Side-Chain Swaps in a Nanobody Against a Penicillium Thioesterase Domain

The target is a thioesterase domain-containing protein from Penicillium: MMNSLLQGYRPTFKPHPLGREAESLLLLSPAQQMCYYNGKLFGGYIALLMDRIIADCCKPAVTAYLNTSYLQSVPPTAPILLRAWPDRVEGRKIFLKGSLQIPGKASQDWIEAVKTEALFIGPKDPE

The starting nanobody, numbered sequentially like the target, is: QVQLQESGGGLVQPGGSLRLSCAASGRTGNIILYSWFRQAPGKEREFVAVARVANGETFYADSVQGRFTVSRDDAKNTVYLQMNSLKPEDTAVYYCAIKKELPPHTGKEYWGQGTQVTVSS

The predicted pose of the binder on its target:
């Protein structure tokens, strides 16, 4: 069953010395444009997106924690650039970083509106 | 370090078509996004379209979906915006932008100077 919360989520990958990096560009459909506060994408939904892009760097590892910083509000209609990459690996512990970027207003660069530092735990035994 | 040159703007009647071009020159490695934005007088700049280099995906603002198409010629580092069924509310200065990936996992955008599109009777 396809999850409508992830409509349009299509990650691509590139090699990283510690595994792989993931990237997806997303423009939310009206049904995905969840706002708890007017004009600002719901923070819980943002956390869902961050967990998903980070997990795609390290499947089948499971989430131990996501430390998500909401640096700027995300307009629900903005294109969203999701990126994730491994930071370090210590046995089964996989430390990762994630980024959500949106276009800047005044002139400029895509800005990092959200960042995440995460720990995922790999399986005890290889499959 | 990258220069962008837009072209193809002009005056057109409602319902007409225009094709904008944006050629990138200079240090064009590691481009990850090609984007179009527009700014009408007295309004903030707004997103129009984006093309993702890694997989060719394109996305459009709701206001132009179905009428505008972005395409690329990677050999020429050029992005195009085909604008069909133009309306007076599409009148704006159109800006091309690229985003390059820079270590460590950041990016830098480069912008063109803009090209005027005017849709009026």
């Amino acid at each position: 069953m396809m999850n409508s919360l992830l409509q349009g989520y299509r990650p691509t990958f590139k090699p990283h010395p510690l595994g792989r990096e993931a990237e997806s560009l997303l423009l939310l459909s009206p049904a995905q444009q969840m706002c708890y506060y007017n004009g600002k994408l719901f923070g819980g939904y943002i956390a869902l997106l961050m967990d998903r892009i980070i997990a795609d760097c390290c499947k089948p590892a499971v989430t131990a924690y996501l430390n998500t910083s909401y640096l700027q509000s995300v307009p629900p209609t903005a294109p969203i650039l999701l990126r994730a990459w491994p930071d370090r690996v210590e046995g089964r512990k996989i430390f990762l970083k994630g980024s959500l970027q949106i276009p800047g207003k005044a002139s400029q660069d895509w800005i990092e509106a959200v960042k995440t530092e995460a720990l995922f735990i790999g399986p005890k035994d290889p499959e | 370090q990258v220069q962008l040159q837009e072209s193809g703007g002009g005056l057109v009647q409602p319902g007409g078509s225009l094709r904008l071009s944006c050629a990138a020159s200079g240090r064009t490695g590691n481009i990850i996004l090609y984007s179009w934005f527009r700014q009408a007088p007295g309004k903030e700049r707004e997103f129009v379209a984006v093309a993702r280099v890694a997989n060719g995906e394109t996305f459009y603002a709701d206001s132009v979906q179905g009428r505008f198409t972005v395409s690329r010629d990677d050999a020429k580092n050029t992005v195009y915006l085909q604008m069909n069924s133009l309306k007076p509310e599409d009148t704006a200065v159109y800006y091309c932008a690229i985003k390059k990936e820079l270590p460590p996992h950041t990016g830098k955008e480069y912008w063109g100077q803009g090209t005027q599109v005017t849709v009026s009777s």

All structures and outcomes here are computed predictions, and none has been tested by experiment.

The first design makes the swap R52->H in CDR2, and the modelled interface improves. The arginine forms a salt bridge with target E23 and hydrogen bonds to T12 and the backbones of R10 and E23. Histidine keeps a hydrogen bond to E23 and contact with L25, while binder L33 and F59 newly reach target L25 and L26, respectively. The shorter side chain may let these hydrophobic groups settle together. This design becomes the parent.

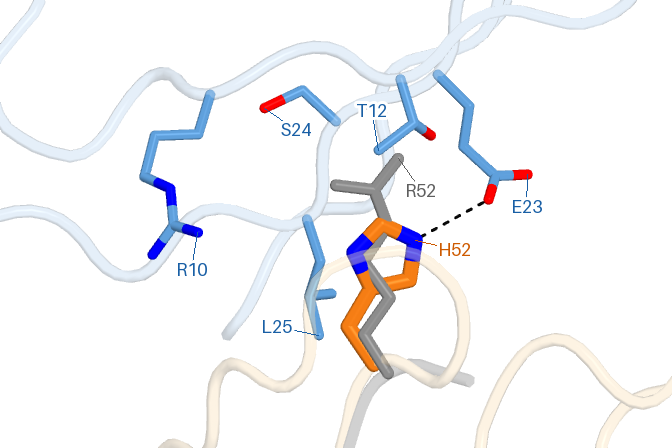
R52->H beside target R10, T12, E23, S24 and L25, with the old side chain gray, the new one orange and target residues blue. Dashes in these pictures mark polar contacts in a single prediction; a bond that most other predictions lack is treated as absent in the text.

Combining I32->Y in CDR1 with F59->L in CDR2 makes predicted binding far weaker. In the parent, I32 only grazes target E23 and L81, while F59 lies across L25, L26 and L27. The variant cannot be placed reliably, so its contacts are unknown. Either added bulk at 32 or the lost ring at 59 could be responsible, and both swaps are dropped.

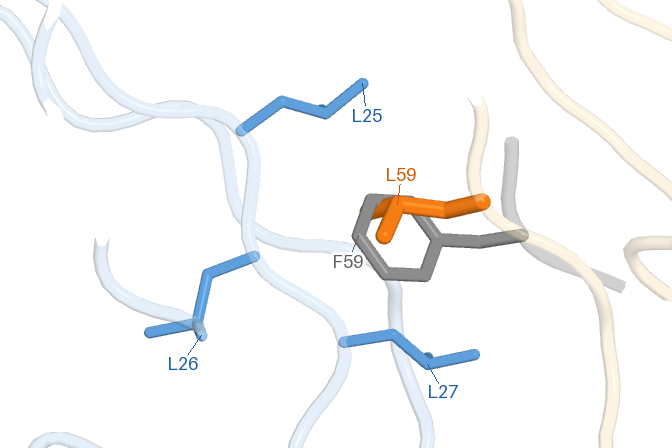
F59->L near target L25, L26 and L27.

With E57->V in CDR2 and H105->R in CDR3, the ranking is about the same. Valine still touches target R10 but gives up the salt bridge. Arginine replaces histidine's hydrogen bonds to target E21 and W85 with a salt bridge to E21, while bringing its positive charge near R83. Gains and losses may cancel, and the parent stays.

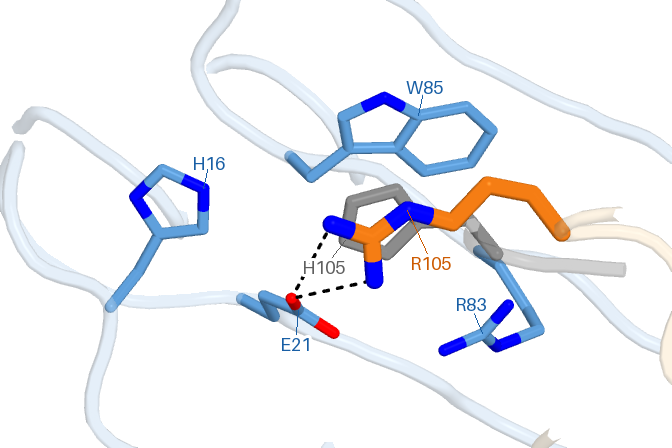
H105->R among target H16, E21, R83 and W85.

H105->N alone also leaves the modelled interface essentially unchanged. Asparagine rests against target W85 but loses the hydrogen bonds to E21, W85 and R83. Elsewhere, binder V50 gains target W110 and binder N55 loses T12. Histidine's polar contacts appear dispensable, but the swap is not kept.

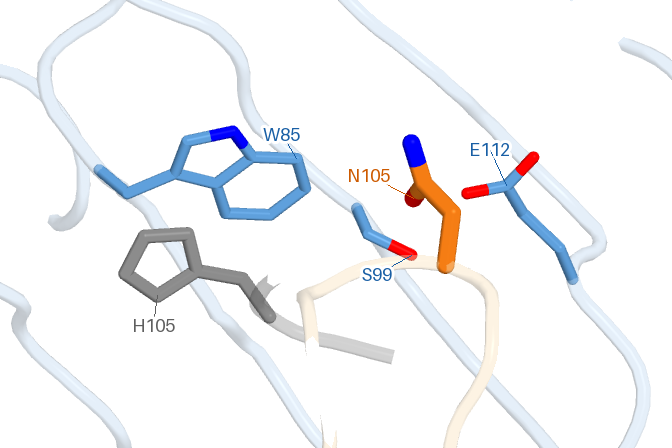
H105->N with target W85, S99 and E112, the old binder laid onto the new pose.

The design carrying N55->Y in CDR2 ranks lower. Asparagine touches target T12 and hydrogen bonds to the R10 backbone, whereas tyrosine leans on both residues and bonds to the P11 backbone. Binder V50 gains target W110, but L33 loses L25 and binder E109 loses a hydrogen bond to W110. The bulky ring may gain its local contacts by disturbing the fit elsewhere, and it is discarded.

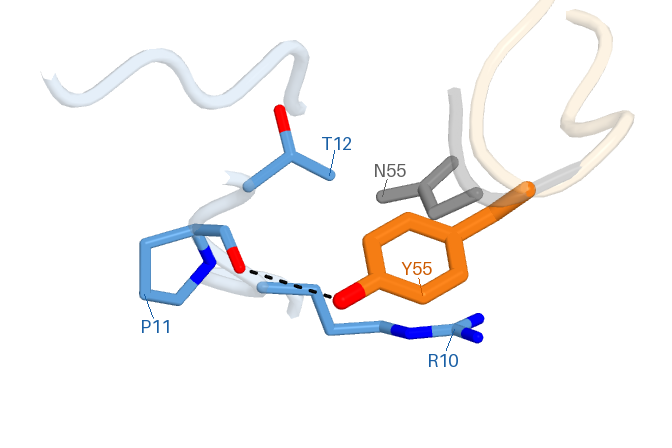
N55->Y beside target R10, P11 and T12.

Pairing N55->D with G107->T in CDR3 gives stronger predicted binding. Aspartate gives up the backbone hydrogen bond and only brushes target R10 and T12. Threonine, where glycine had no lasting contact, meets target R83 and hydrogen bonds to Q101. Binder V50 and W111 gain contacts with target W110 and D109, respectively, although L33 loses L25 and E109 loses a bond to W110. Filling the space beside R83 is a plausible benefit, but neither swap is tested alone. Both enter the parent.

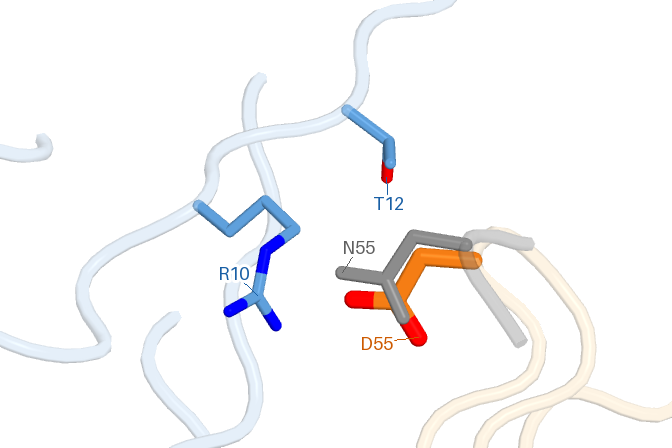
N55->D near target R10 and T12.

After F59->N, the modelled interface deteriorates sharply. Phenylalanine covers target L25, L26 and L27, but asparagine reaches only L27, and the backbone of binder H105 loses its hydrogen bond to target R83. A small polar group is probably a poor cover for this run of leucines. The parent keeps F59.

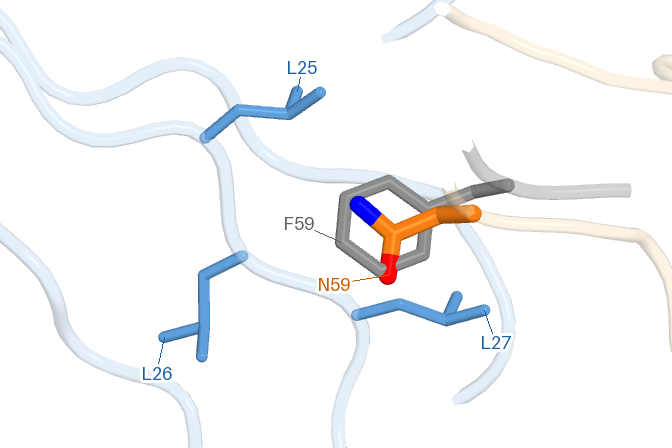
F59->N against target L25, L26 and L27.

With H105->S, the design ranks higher. Like histidine in this parent, serine hydrogen bonds to target H16 and E21, touches W85 and bonds through its backbone to R83. Binder E101 loses its packing against R83, and T107 its bond to target Q101. The contacts do not explain the gain, though a compact hydroxyl may make the same bonds with less crowding. S105 is carried forward.

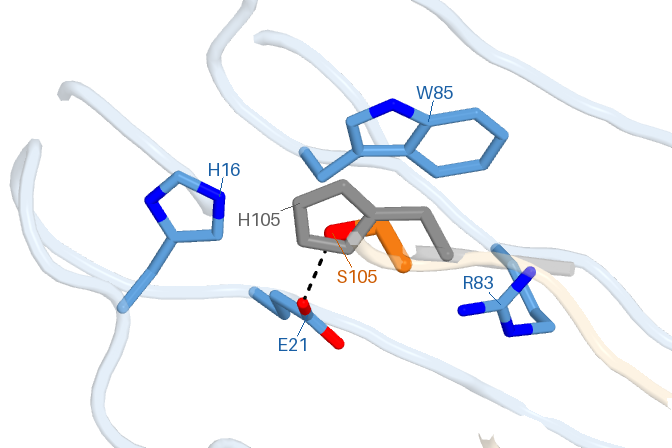
H105->S among target H16, E21, R83 and W85.

D55->Q makes no appreciable difference to predicted binding. Where aspartate hardly meets the target, glutamine contacts R10, T12, S24 and L25 and hydrogen bonds to the L25 backbone. Binder S105 meanwhile loses its bond to target H16. As with tyrosine, more contact at 55 brings no advantage, and D55 remains.

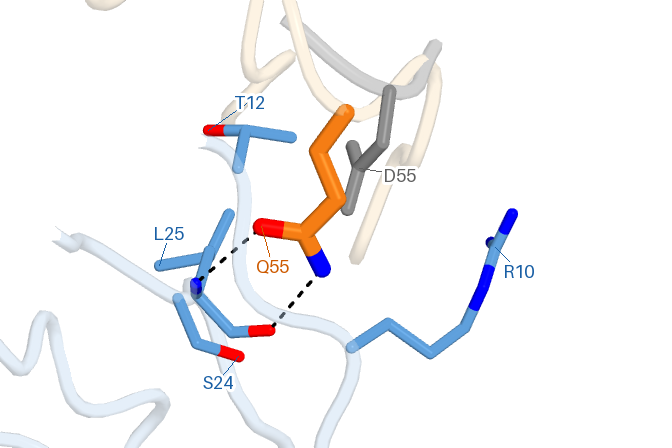
D55->Q near target R10, T12, S24 and L25.

The CDR1 swap L33->Y ranks far lower. Leucine sits against target W110 in the parent, and the tyrosine variant has no dependable modelled position. The likely reading is that this hydrophobic site cannot accommodate a larger ring with a polar tip. L33 is retained.

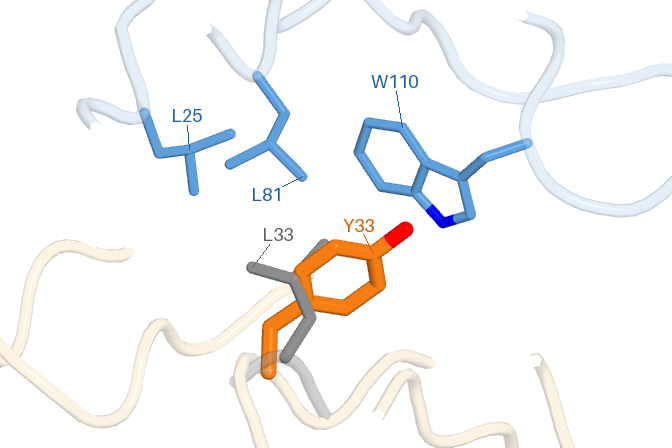
L33->Y with target L25, L81 and W110, the variant laid onto the parent's pose.

Making T106->Q and T107->V together in CDR3 leaves the ranking about level. Neither residue at 106 holds a steady target contact, and valine lies against target R83 as threonine does. Their similar branched shapes suggest that shape matters more at 107 than the hydroxyl. The parent is unchanged.

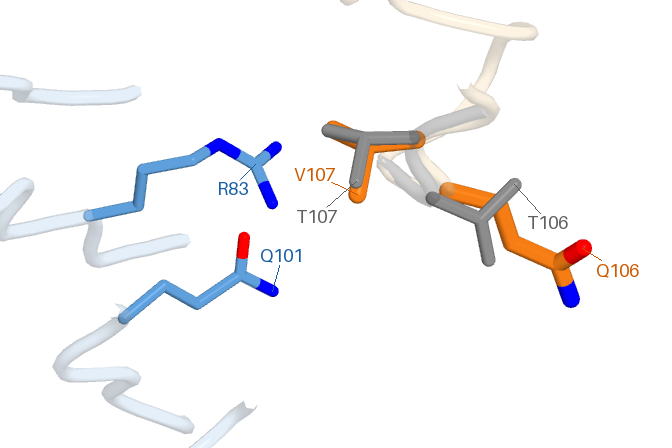
T107->V and T106->Q near target R83 and Q101.

Predicted binding is much weaker with V50->T in CDR2 and S105->E. Valine touches target L25, P79 and W110, while the more polar threonine keeps only W110. Glutamate stays against W85 but loses serine's bonds to H16, E21 and R83, forming a salt bridge with target K97 close to the like charge of D87. Binder T107 also loses R83. Polarity in a hydrophobic patch, an acid near other acids, or both could explain the drop. Neither swap is kept.

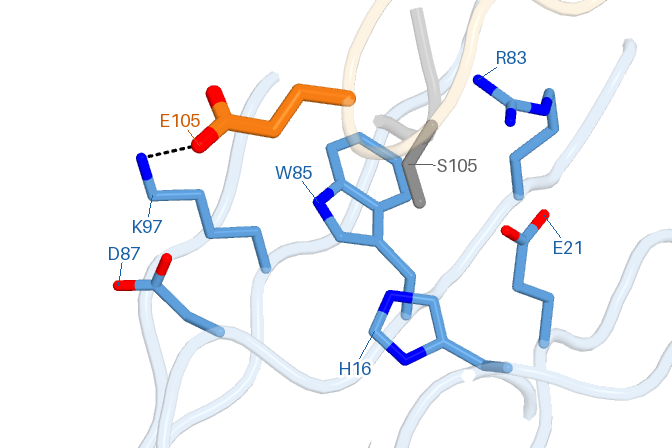
S105->E among target H16, E21, R83, W85, D87 and K97.

The modelled interface improves with K99->L and E109->N, both in CDR3. Leucine keeps lysine's contact with target W110 but gives up L81 and a hydrogen bond to Q101. Asparagine removes a negative charge beside target D109 and hydrogen bonds to the W110 backbone. Binder I32 now meets target L81 and L33 meets L25 and L81, although V50 loses P79 and S105 loses H16. Relieved repulsion and a more uniformly hydrophobic cluster may both contribute. The pair joins the parent.

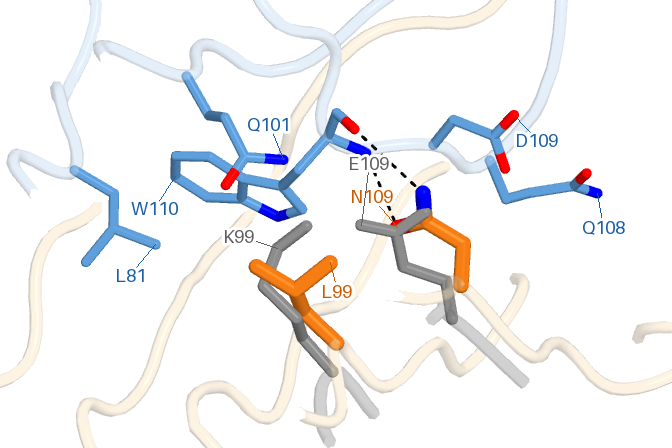
E109->N and K99->L with target L81, Q101, Q108, D109 and W110.

A design with L33->Q and S105->N ranks far lower. In the parent, L33 nestles among target L25, L81 and W110, and S105 bonds to E21 and R83. No trustworthy complex emerges for the variant. Because asparagine was tolerated at 105 earlier, suspicion falls on the polar glutamine among hydrophobic residues, though this pair cannot prove it. Both are set aside.

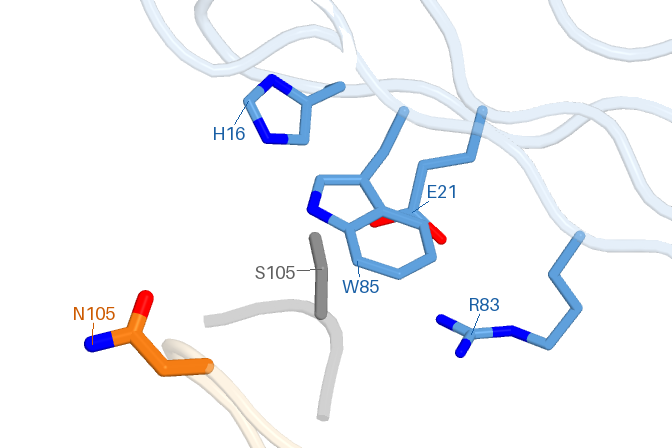
S105->N with target H16, E21, R83 and W85, the variant laid onto the parent's pose.

A97->G, at the base of CDR3, leaves predicted binding much as it was. Alanine only skims target Q108 and glycine makes no stable contact, while binder F37 loses target W110. The methyl group seems to contribute little, and the parent stands.

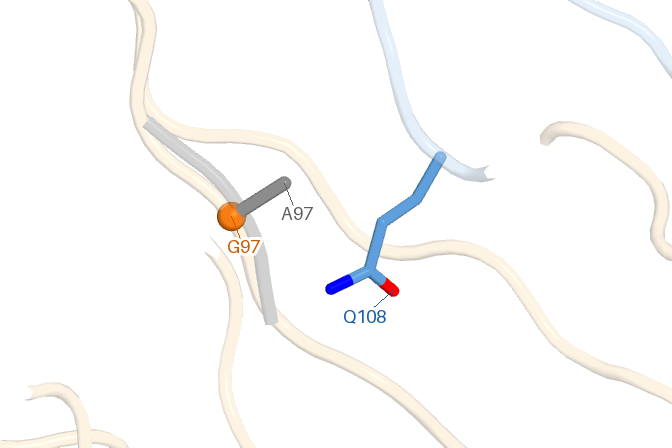
A97->G near target Q108.

The best design carries R52->H, N55->D, K99->L, H105->S, G107->T and E109->N. It ranks far above the start, and its interface is predicted with confidence.

Its sequence is: QVQLQESGGGLVQPGGSLRLSCAASGRTGNIILYSWFRQAPGKEREFVAVAHVADGETFYADSVQGRFTVSRDDAKNTVYLQMNSLKPEDTAVYYCAILKELPPSTTKNYWGQGTQVTVSS

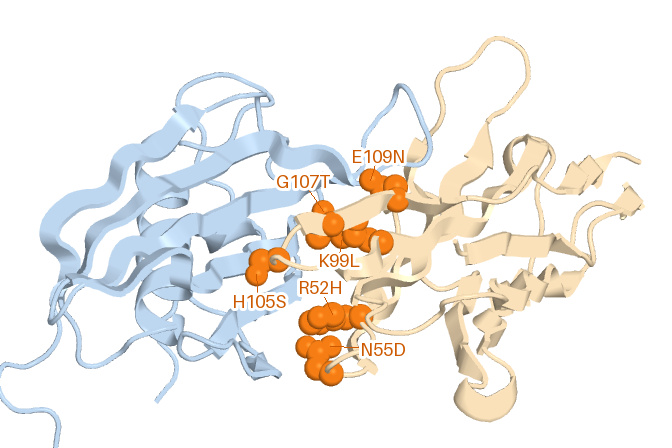
The final complex, with the target pale blue, the binder pale orange and side chains that differ from the start as orange spheres.

Against this target, the predictions favor hydrophobic cover for L25, L81 and W110, largely strand residues, and for neighboring L26 and L27. The binder supplies it with leucine at 33, an aromatic ring at 59, and aliphatic side chains at 32, 50 and 99. Framework F37 and F47 extend the cover to target P103 and P79.

Around that center, the predictions favor modestly sized polar residues: histidine at 52 facing target E23, serine at 105 beside E21 and W85, and neutral asparagine at 109 beside D109. A small branched residue suits 107 against target R83. Binder E101 forms salt bridges with target K14 and R83, though it is never varied.

The clearest things to avoid are tyrosine at binder 33 or 55 and a small polar residue at 59. Tyrosine at 32, leucine at 59, glutamine at 33, threonine at 50 and glutamate at 105 are suspect, but appear only in paired swaps. Added contacts at the rim do not by themselves strengthen predicted binding, and seem worth having only if the hydrophobic center stays well seated.